The surface we are looking at belongs to Probable monothiol glutaredoxin 2. The binder, a nanobody, covered a loop carrying an aspartate, a tryptophan, a proline and a threonine, along with neighbouring helices and strands that mix hydrophobic side chains with glutamates.

Here is the target: MLENKNFKFIENEIKNNKVVLFMKGIKKSPACGFSGTVVAILNKLGVEFRDINVLFDAELREDLKKFSDWPTFPQLYINGELVGGCDIARELYQSGELEKMLKAYTR

And here is the starting nanobody: QLQLVESGGGLVQAGGSMRLSCAASGSISNYVVGWHRQAPGKQRELVAAILFSYPDYDDSVKGRFTISRDNTKNTVYLQMNSLKVEDTAVYYCARPESPRDRRTKYWGQGTQVTVSS

The two are predicted to dock like this:
């Protein structure tokens, strides 16, 4: 784990940003429907987030899977914790729990 | 310290099915639990994961493998159907030490799955 430069990068991003989305594409132009759905949810909630495009970086994609134990993208992190992918984010949004988690992110 | 013990591996013919179990000595209910595999000469790869009731799969096994959990038994299962020779590997389950600390994971000792033609 620690011998890998991408693990250090991932750790720094999720530590330094309260909300991080590892996605295919960027938030202004998602490259897949799953990534786009999570972006739309976060935008609807008015949440500022760090987007990291994994589409053209196969090594980063594989290292993220090893880091997160989550095999697909997008991957949403809140306060350093993996929340999950599109299905979990959508369910938490529909139940109102995602908004509560993001309000706890405050300041 | 949490212990994970995989079981259920063995020899199976291509096209067959096998169910692996990952028994934990403590709680797994709020943690992602992943099934990984390592074929000879290859790096360990994640094939399936479950977080709460939500499974997710690598494309190489989607539609063939099903991950599930029983939190009352602290056990995660991997049902493997339509097995291929390429699925031959040692299968490991893993859980992170905490939801926020990804540096350290608990790993099982692994169970061998061999798929023959």
């Amino acid at each position: 784990m620690l011998e890998n430069k991408n693990f250090k990068f991932i750790e720094n991003e999720i530590k330094n940003n309260k909300v991080v989305l590892f996605m295919k594409g960027i938030k202004k132009s998602p490259a897949c429907g799953f990534s786009g759905t999570v972006v739309a949810i976060l935008n609807k909630l008015g949440v500022e987030f760090r987007d990291i495009n994994v589409l053209f970086d196969a090594e980063l994609r594989e290292d993220l899977k090893k880091f997160s134990d989550w095999p697909t993208f997008p991957q949403l992190y809140i306060n350093g914790e993996l929340v999950g992918g599109c299905d979990i984010a959508r369910e938490l949004y529909q139940s109102g729990e995602l908004e509560k988690m993001l309000k706890a992110y405050t300041r | 310290q949490l212990q994970l013990v995989e079981s259920g591996g063995g020899l199976v013919q291509a096209g067959g099915s096998m169910r692996l179990s990952c028994a934990a000595s403590g709680s797994i209910s709020n943690y992602v639990v992943g099934w990984h595999r390592q074929a000879p000469g290859k790096q360990r790869e994640l094939v399936a994961a479950i977080l709460f009731s939500y499974p997710d799969y690598d494309d190489s096994v989607k539609g063939r493998f099903t991950i599930s959990r029983d939190n009352t038994k602290n056990t995660v299962y991997l049902q493997m159907n339509s097995l291929k020779v390429e699925d031959t590997a040692v299968y490991y389950c893993a859980r992170p030490e905490s939801p926020r600390d990804r540096r350290t994971k608990y790993w099982g000792q692994g169970t061998q799955v061999t798929v023959s033609s």

Residues are numbered sequentially along each chain, not by an antibody scheme. All structures and binding outcomes were computational estimates, and none was measured. Each round mutated the best design so far, which I'll call the parent.

Round 1 tried T104V in CDR3, and the variant was predicted to bind far worse. The threonine had no steady contact with the target, and the valine version could not be placed with confidence, so the contacts don't explain this loss.

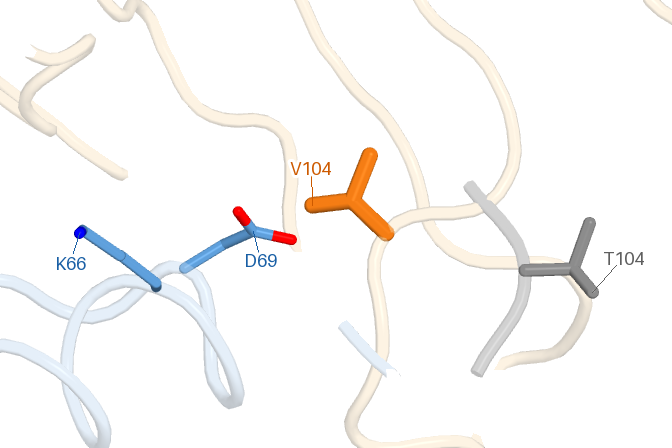
T104V laid onto the parent's pose, with the old side chain gray, the new one orange, and target residues K66 and D69 blue. Dashes in these pictures mark polar contacts in a single prediction; the text follows the consensus of the predictions, so the two can differ.

In round 2, D56N in CDR2 decreased predicted affinity. The aspartate had rested against the target's W70, P71 and T72, hydrogen bonding to W70 and to both the side chain and backbone of T72. Asparagine kept the packing but only the bond to the T72 side chain. That suggests the loop preferred a carboxylate's two acceptor oxygens to an amide's one.

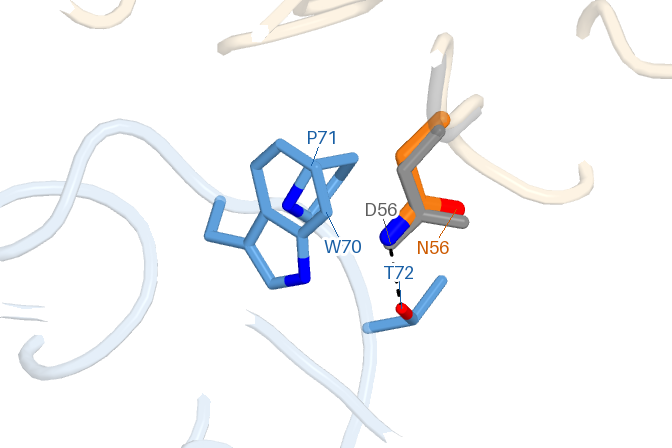
D56N beside target residues W70, P71 and T72.

Round 3 combined V32T in CDR1 with D56P, and predicted affinity fell sharply. V32 had lain against the target's D69 and W70. Threonine added polarity there, while proline could not supply the aspartate's hydrogen bonds. Either might have hurt, but no reliable complex emerged to inspect.

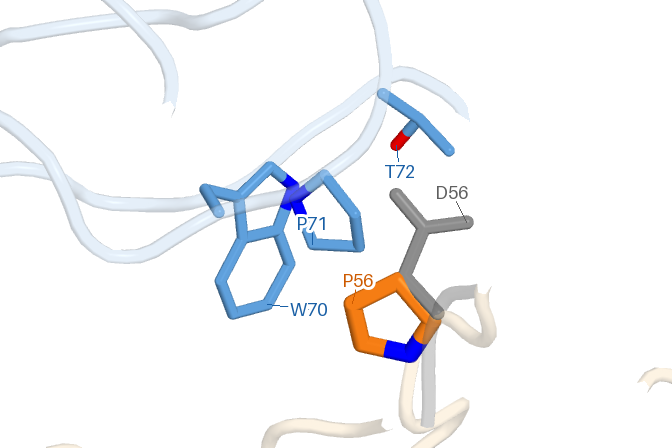
D56P with the target's W70, P71 and T72.

With Y54R in CDR2 and P96K in CDR3, round 4 gave a variant predicted to bind more weakly. Arginine kept the tyrosine's contacts with target I88 and E91 and added a salt bridge to E91. Where proline had only grazed target D69, lysine pressed against it and hydrogen bonded to the F67 backbone. Elsewhere, though, the binder's H36 lost its hydrogen bond to D69, V32 came away from W70, and L46 from K65. Those losses apparently outweighed the local gains.

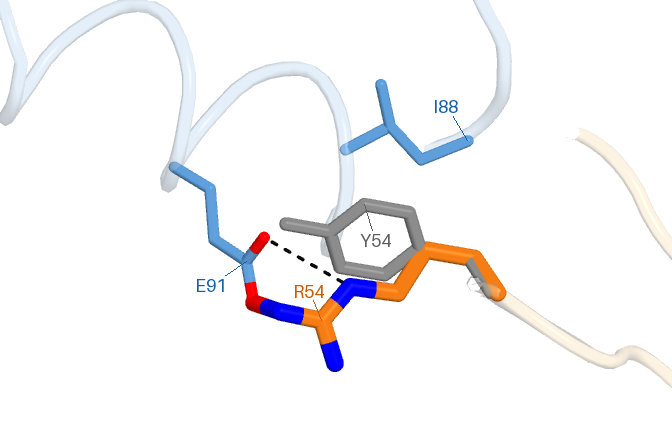
Y54R near target residues I88 and E91.

Round 5 paired Y54P with K105N in CDR3, and the result was predicted to bind much more weakly. K105 had formed a salt bridge with target D69 and a hydrogen bond to the F67 backbone. The variant's placement was uncertain, but asparagine lacked lysine's charge and reach, and proline offered no aromatic ring to target I88 and E91.

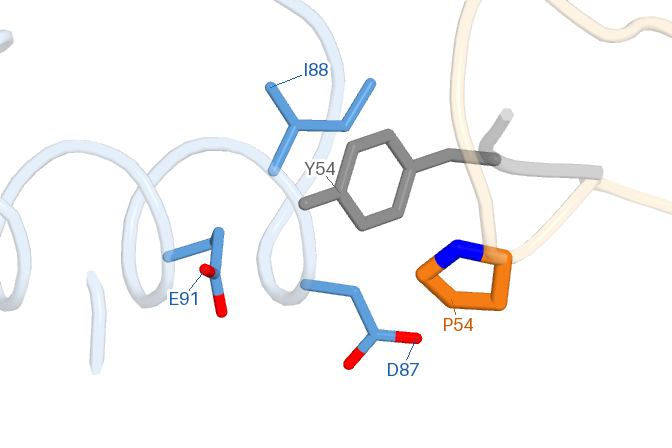
Y54P overlaid on the parent's pose, with target residues D87, I88 and E91.

Round 6 brought L51I in CDR2 and R102G in CDR3, and a large decrease in predicted affinity. L51 had touched the target's W70 and I88, and R102 had leaned on its F67. Without a trustworthy model of the variant, we can't separate the cost of reshaping one side chain from that of removing the other.

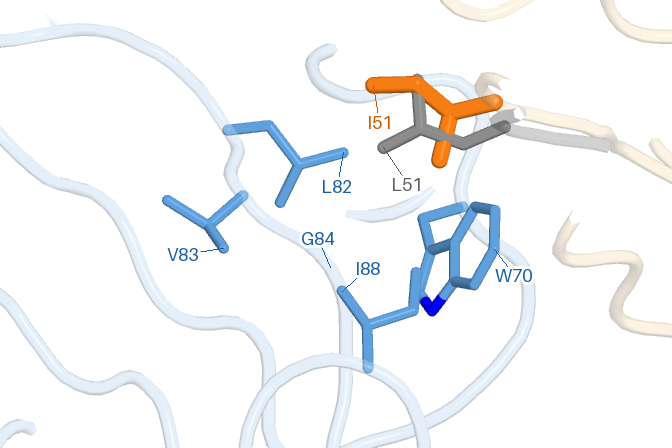
L51I among target residues W70, L82, V83, G84 and I88.

The round 7 variant, D56V with D58V, was predicted to bind worse. D58 had only brushed the target's K65 and P71, whereas D56 had made hydrogen bonds that a valine side chain cannot. I would suspect position 56, although the mutations came together and the new arrangement was unresolved.

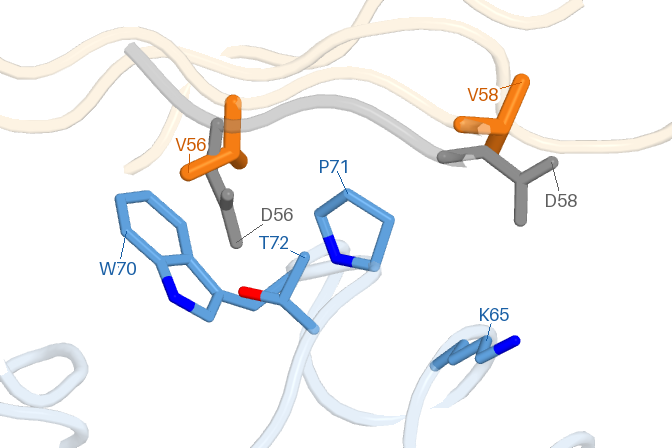
D56V and D58V with target residues K65, W70, P71 and T72.

Round 8 made R102L alone, and predicted affinity increased. Leucine kept the arginine's contact with target F67 and added one with S68. A compact hydrophobic side chain probably suited that aromatic ring better than a long, charged one. This variant became the parent.

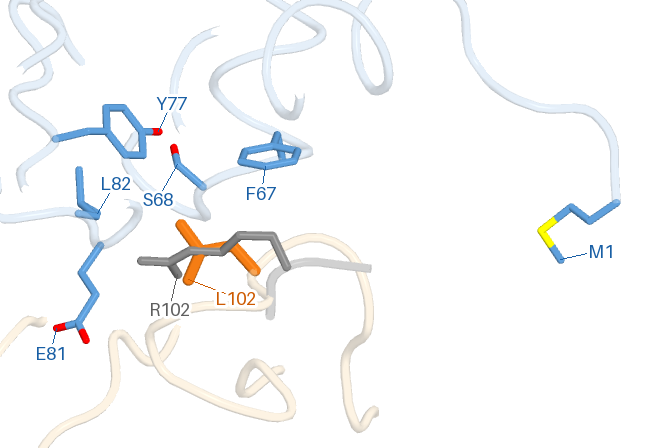
R102L with target residues including F67, S68, Y77 and L82.

On that background, round 9 tried D56S, which was predicted to bind far worse. The parent's aspartate still hydrogen bonded to target W70 and T72, and the serine variant found no dependable position. Shorter and uncharged, serine presumably could not serve both partners.

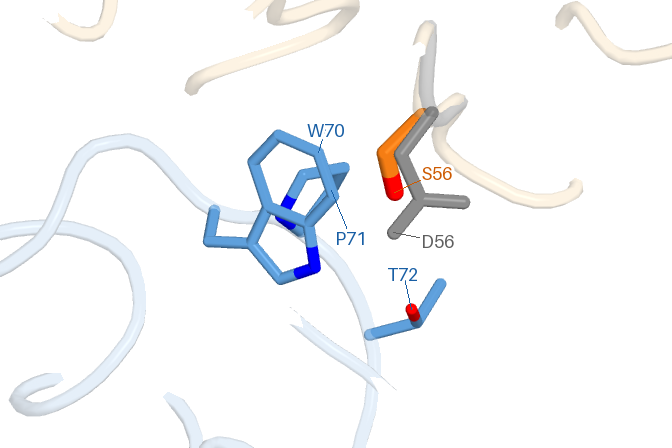
D56S superimposed on the parent's pose, beside target W70, P71 and T72.

In round 10, Y57T and K105Y together lowered predicted affinity steeply. Y57 had made only glancing contact with target P71 and T72. K105, however, had hydrogen bonded to the backbones of target K66 and F67 and paired with D69. No convincing complex was obtained, but losing that positive charge was a plausible cause, as in round 5.

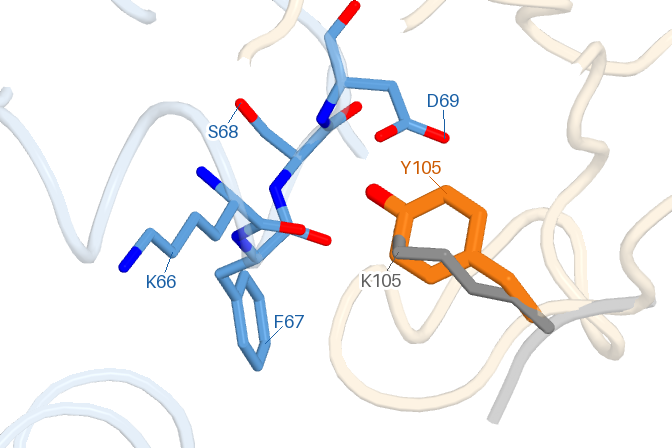
K105Y laid onto the parent's pose, with target K66, F67, S68 and D69.

Round 11 introduced Y54F and, in CDR3, P99R, and this design was predicted to bind more tightly. Phenylalanine, lacking only the tyrosine's hydroxyl, stayed against target I88 and E91 and also met D87. Arginine preserved the proline's contact with target E81 and added a salt bridge to it. Either change could have helped, and both went forward with R102L into the new parent.

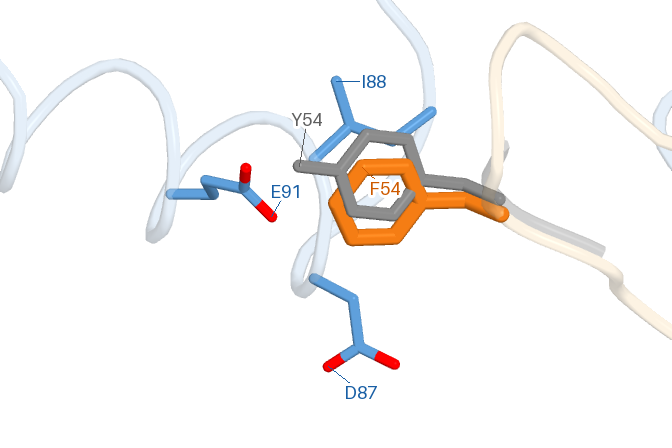
Y54F beside target residues D87, I88 and E91.

Next door in CDR3, round 12 made R100G, and predicted affinity decreased. The arginine had lain along target N79 and E81, forming its own salt bridge to E81. Glycine hardly reached G80 and E81, and the binder's D56 lost its bond to the target's T72 backbone. It seems R99 could not stand in for its neighbour, though glycine may also have loosened the loop.

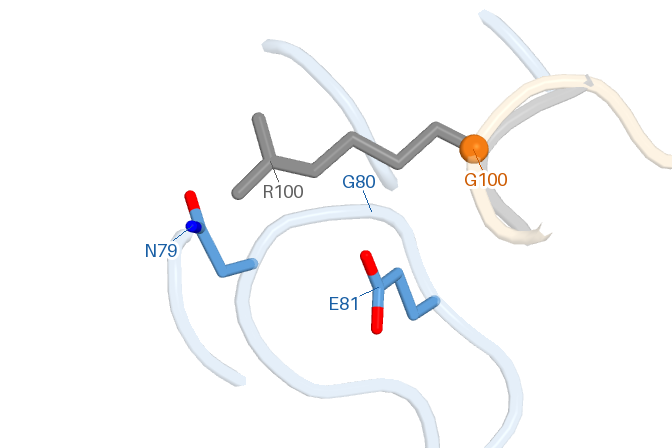
R100G with the target's N79, G80 and E81.

L102G, in round 13, was predicted to bind more weakly. Leucine's packing against target F67 and S68 dwindled to faint contact with K66 and F67. The binder's L51 also lost a contact it had gained with target L82, and F54 parted from D87. So the benefit in round 8 likely involved leucine's own bulk, beyond simply removing a charge.

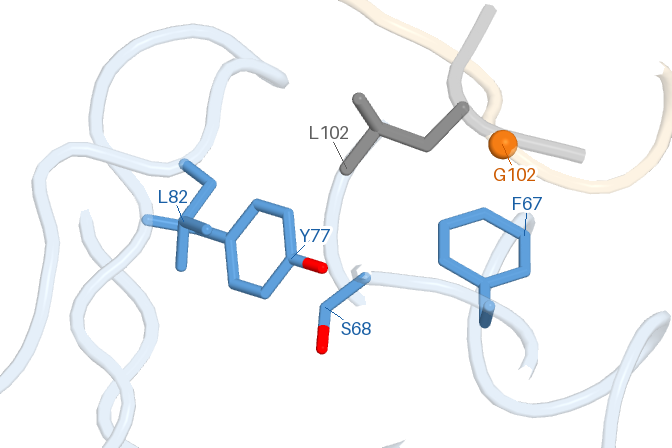
L102G near target residues F67, S68, Y77 and L82.

Round 14 turned to A49H in CDR2, and predicted affinity dropped a long way. Alanine's methyl group had sat directly against target W70. The variant could not be positioned reliably, and my reading is that there was no room for a ring.

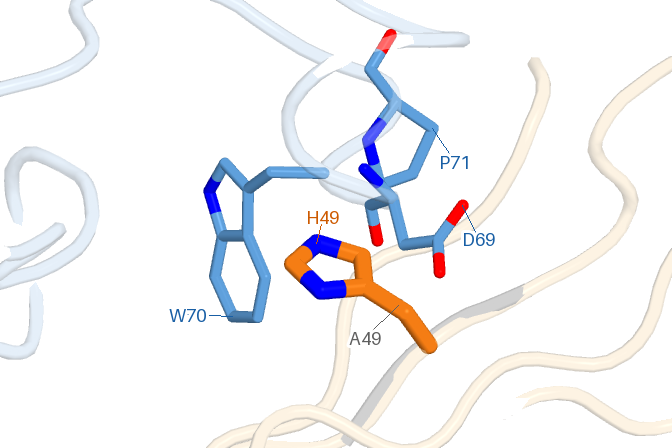
A49H overlaid on the parent's pose, with target D69, W70 and P71.

Round 15 tried A49Y, which was also predicted to bind far worse. Tyrosine can stack with tryptophan given space, but here no credible arrangement replaced alanine's contact with target W70. Crowding was again the likely explanation.

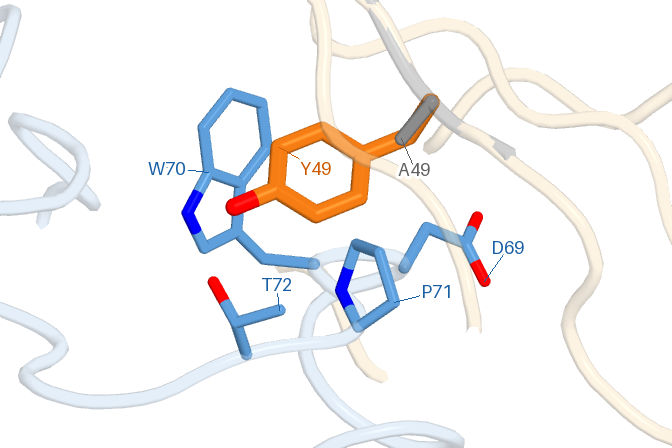
A49Y placed on the parent's pose, with target D69, W70, P71 and T72.

In round 16, A49D and F54I produced a large fall in predicted affinity. Aspartate put a charge where a methyl had met target W70, and isoleucine replaced the flat ring that had covered D87, I88 and E91. The bound geometry was uncertain, and neither mutation can be blamed alone.

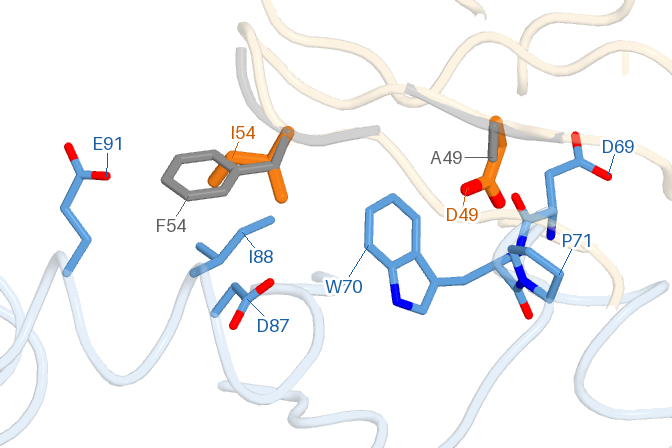
F54I and A49D laid onto the parent's pose, with target D69, W70, P71, D87, I88 and E91.

Round 17 combined R99Y with R100S, and the variant was predicted to bind much more weakly. Tyrosine still touched target E81, while serine gave up N79 and E81 and merely skimmed G80. Both salt bridges to E81 were gone, and a new one between the binder's R103 and target E3 did not compensate. This suggests E81 needed positive partners as well as packing.

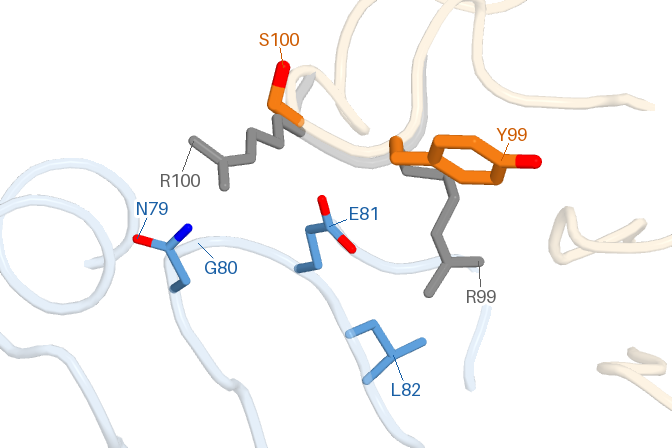
R99Y and R100S with target residues N79, G80, E81 and L82.

Round 18 made L51V, and predicted affinity decreased greatly. Leucine had spanned the target's W70, L82 and I88, but valine, one carbon shorter, reached only W70. The binder's D56 also lost its bond to the T72 backbone. Being hydrophobic was apparently not enough without the reach.

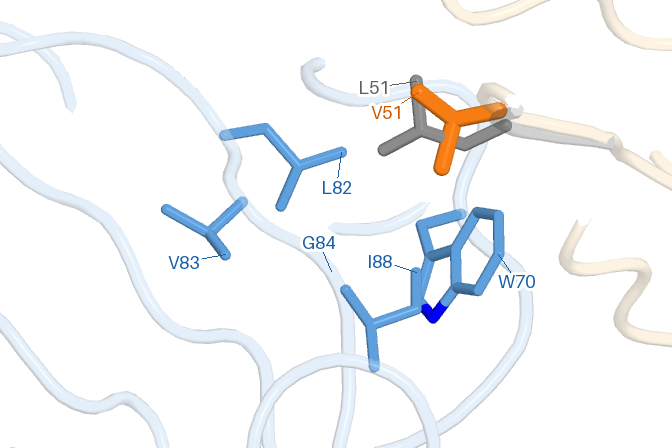
L51V among the target's W70, L82, V83, G84 and I88.

The best design overall was therefore the one from round 11, carrying Y54F, P99R and R102L. It was predicted to bind far better than the starting nanobody, with moderate confidence in its modelled interface.

Here is its sequence: QLQLVESGGGLVQAGGSMRLSCAASGSISNYVVGWHRQAPGKQRELVAAILFSFPDYDDSVKGRFTISRDNTKNTVYLQMNSLKVEDTAVYYCARPESRRDLRTKYWGQGTQVTVSS

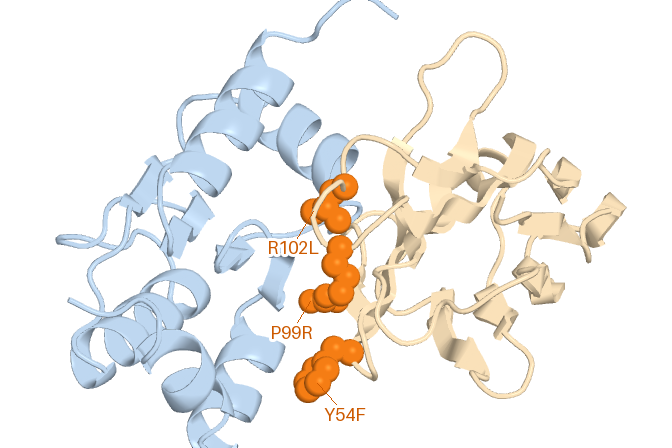
The whole final complex, with the target pale blue, the binder pale orange, and the side chains changed by Y54F, P99R and R102L as orange spheres.

So what did this target want from a binder? The predictions favored a close fit around its W70, with a small alanine at binder position 49, a full-length leucine at 51, and an aspartate at 56 to hydrogen bond with W70 and T72. The binder's V32 and framework L46 completed that packing, while H36 and a positive K105 engaged target D69, although none of those four was tested alone.

Around that centre, the predictions favored leucine at 102 against target F67 and S68, and arginine at 100 facing E81. They also favored, as a pair, a second arginine at 99 and a phenylalanine at 54 against the target helix bearing I88. They argued against bulk at 49, shortening 51, replacing the aspartate at 56, glycine at 100 or 102, and stripping positive charge from around target E81. And they favored keeping the binder's T104, a reminder that a residue with no steady target contact is not necessarily free to change.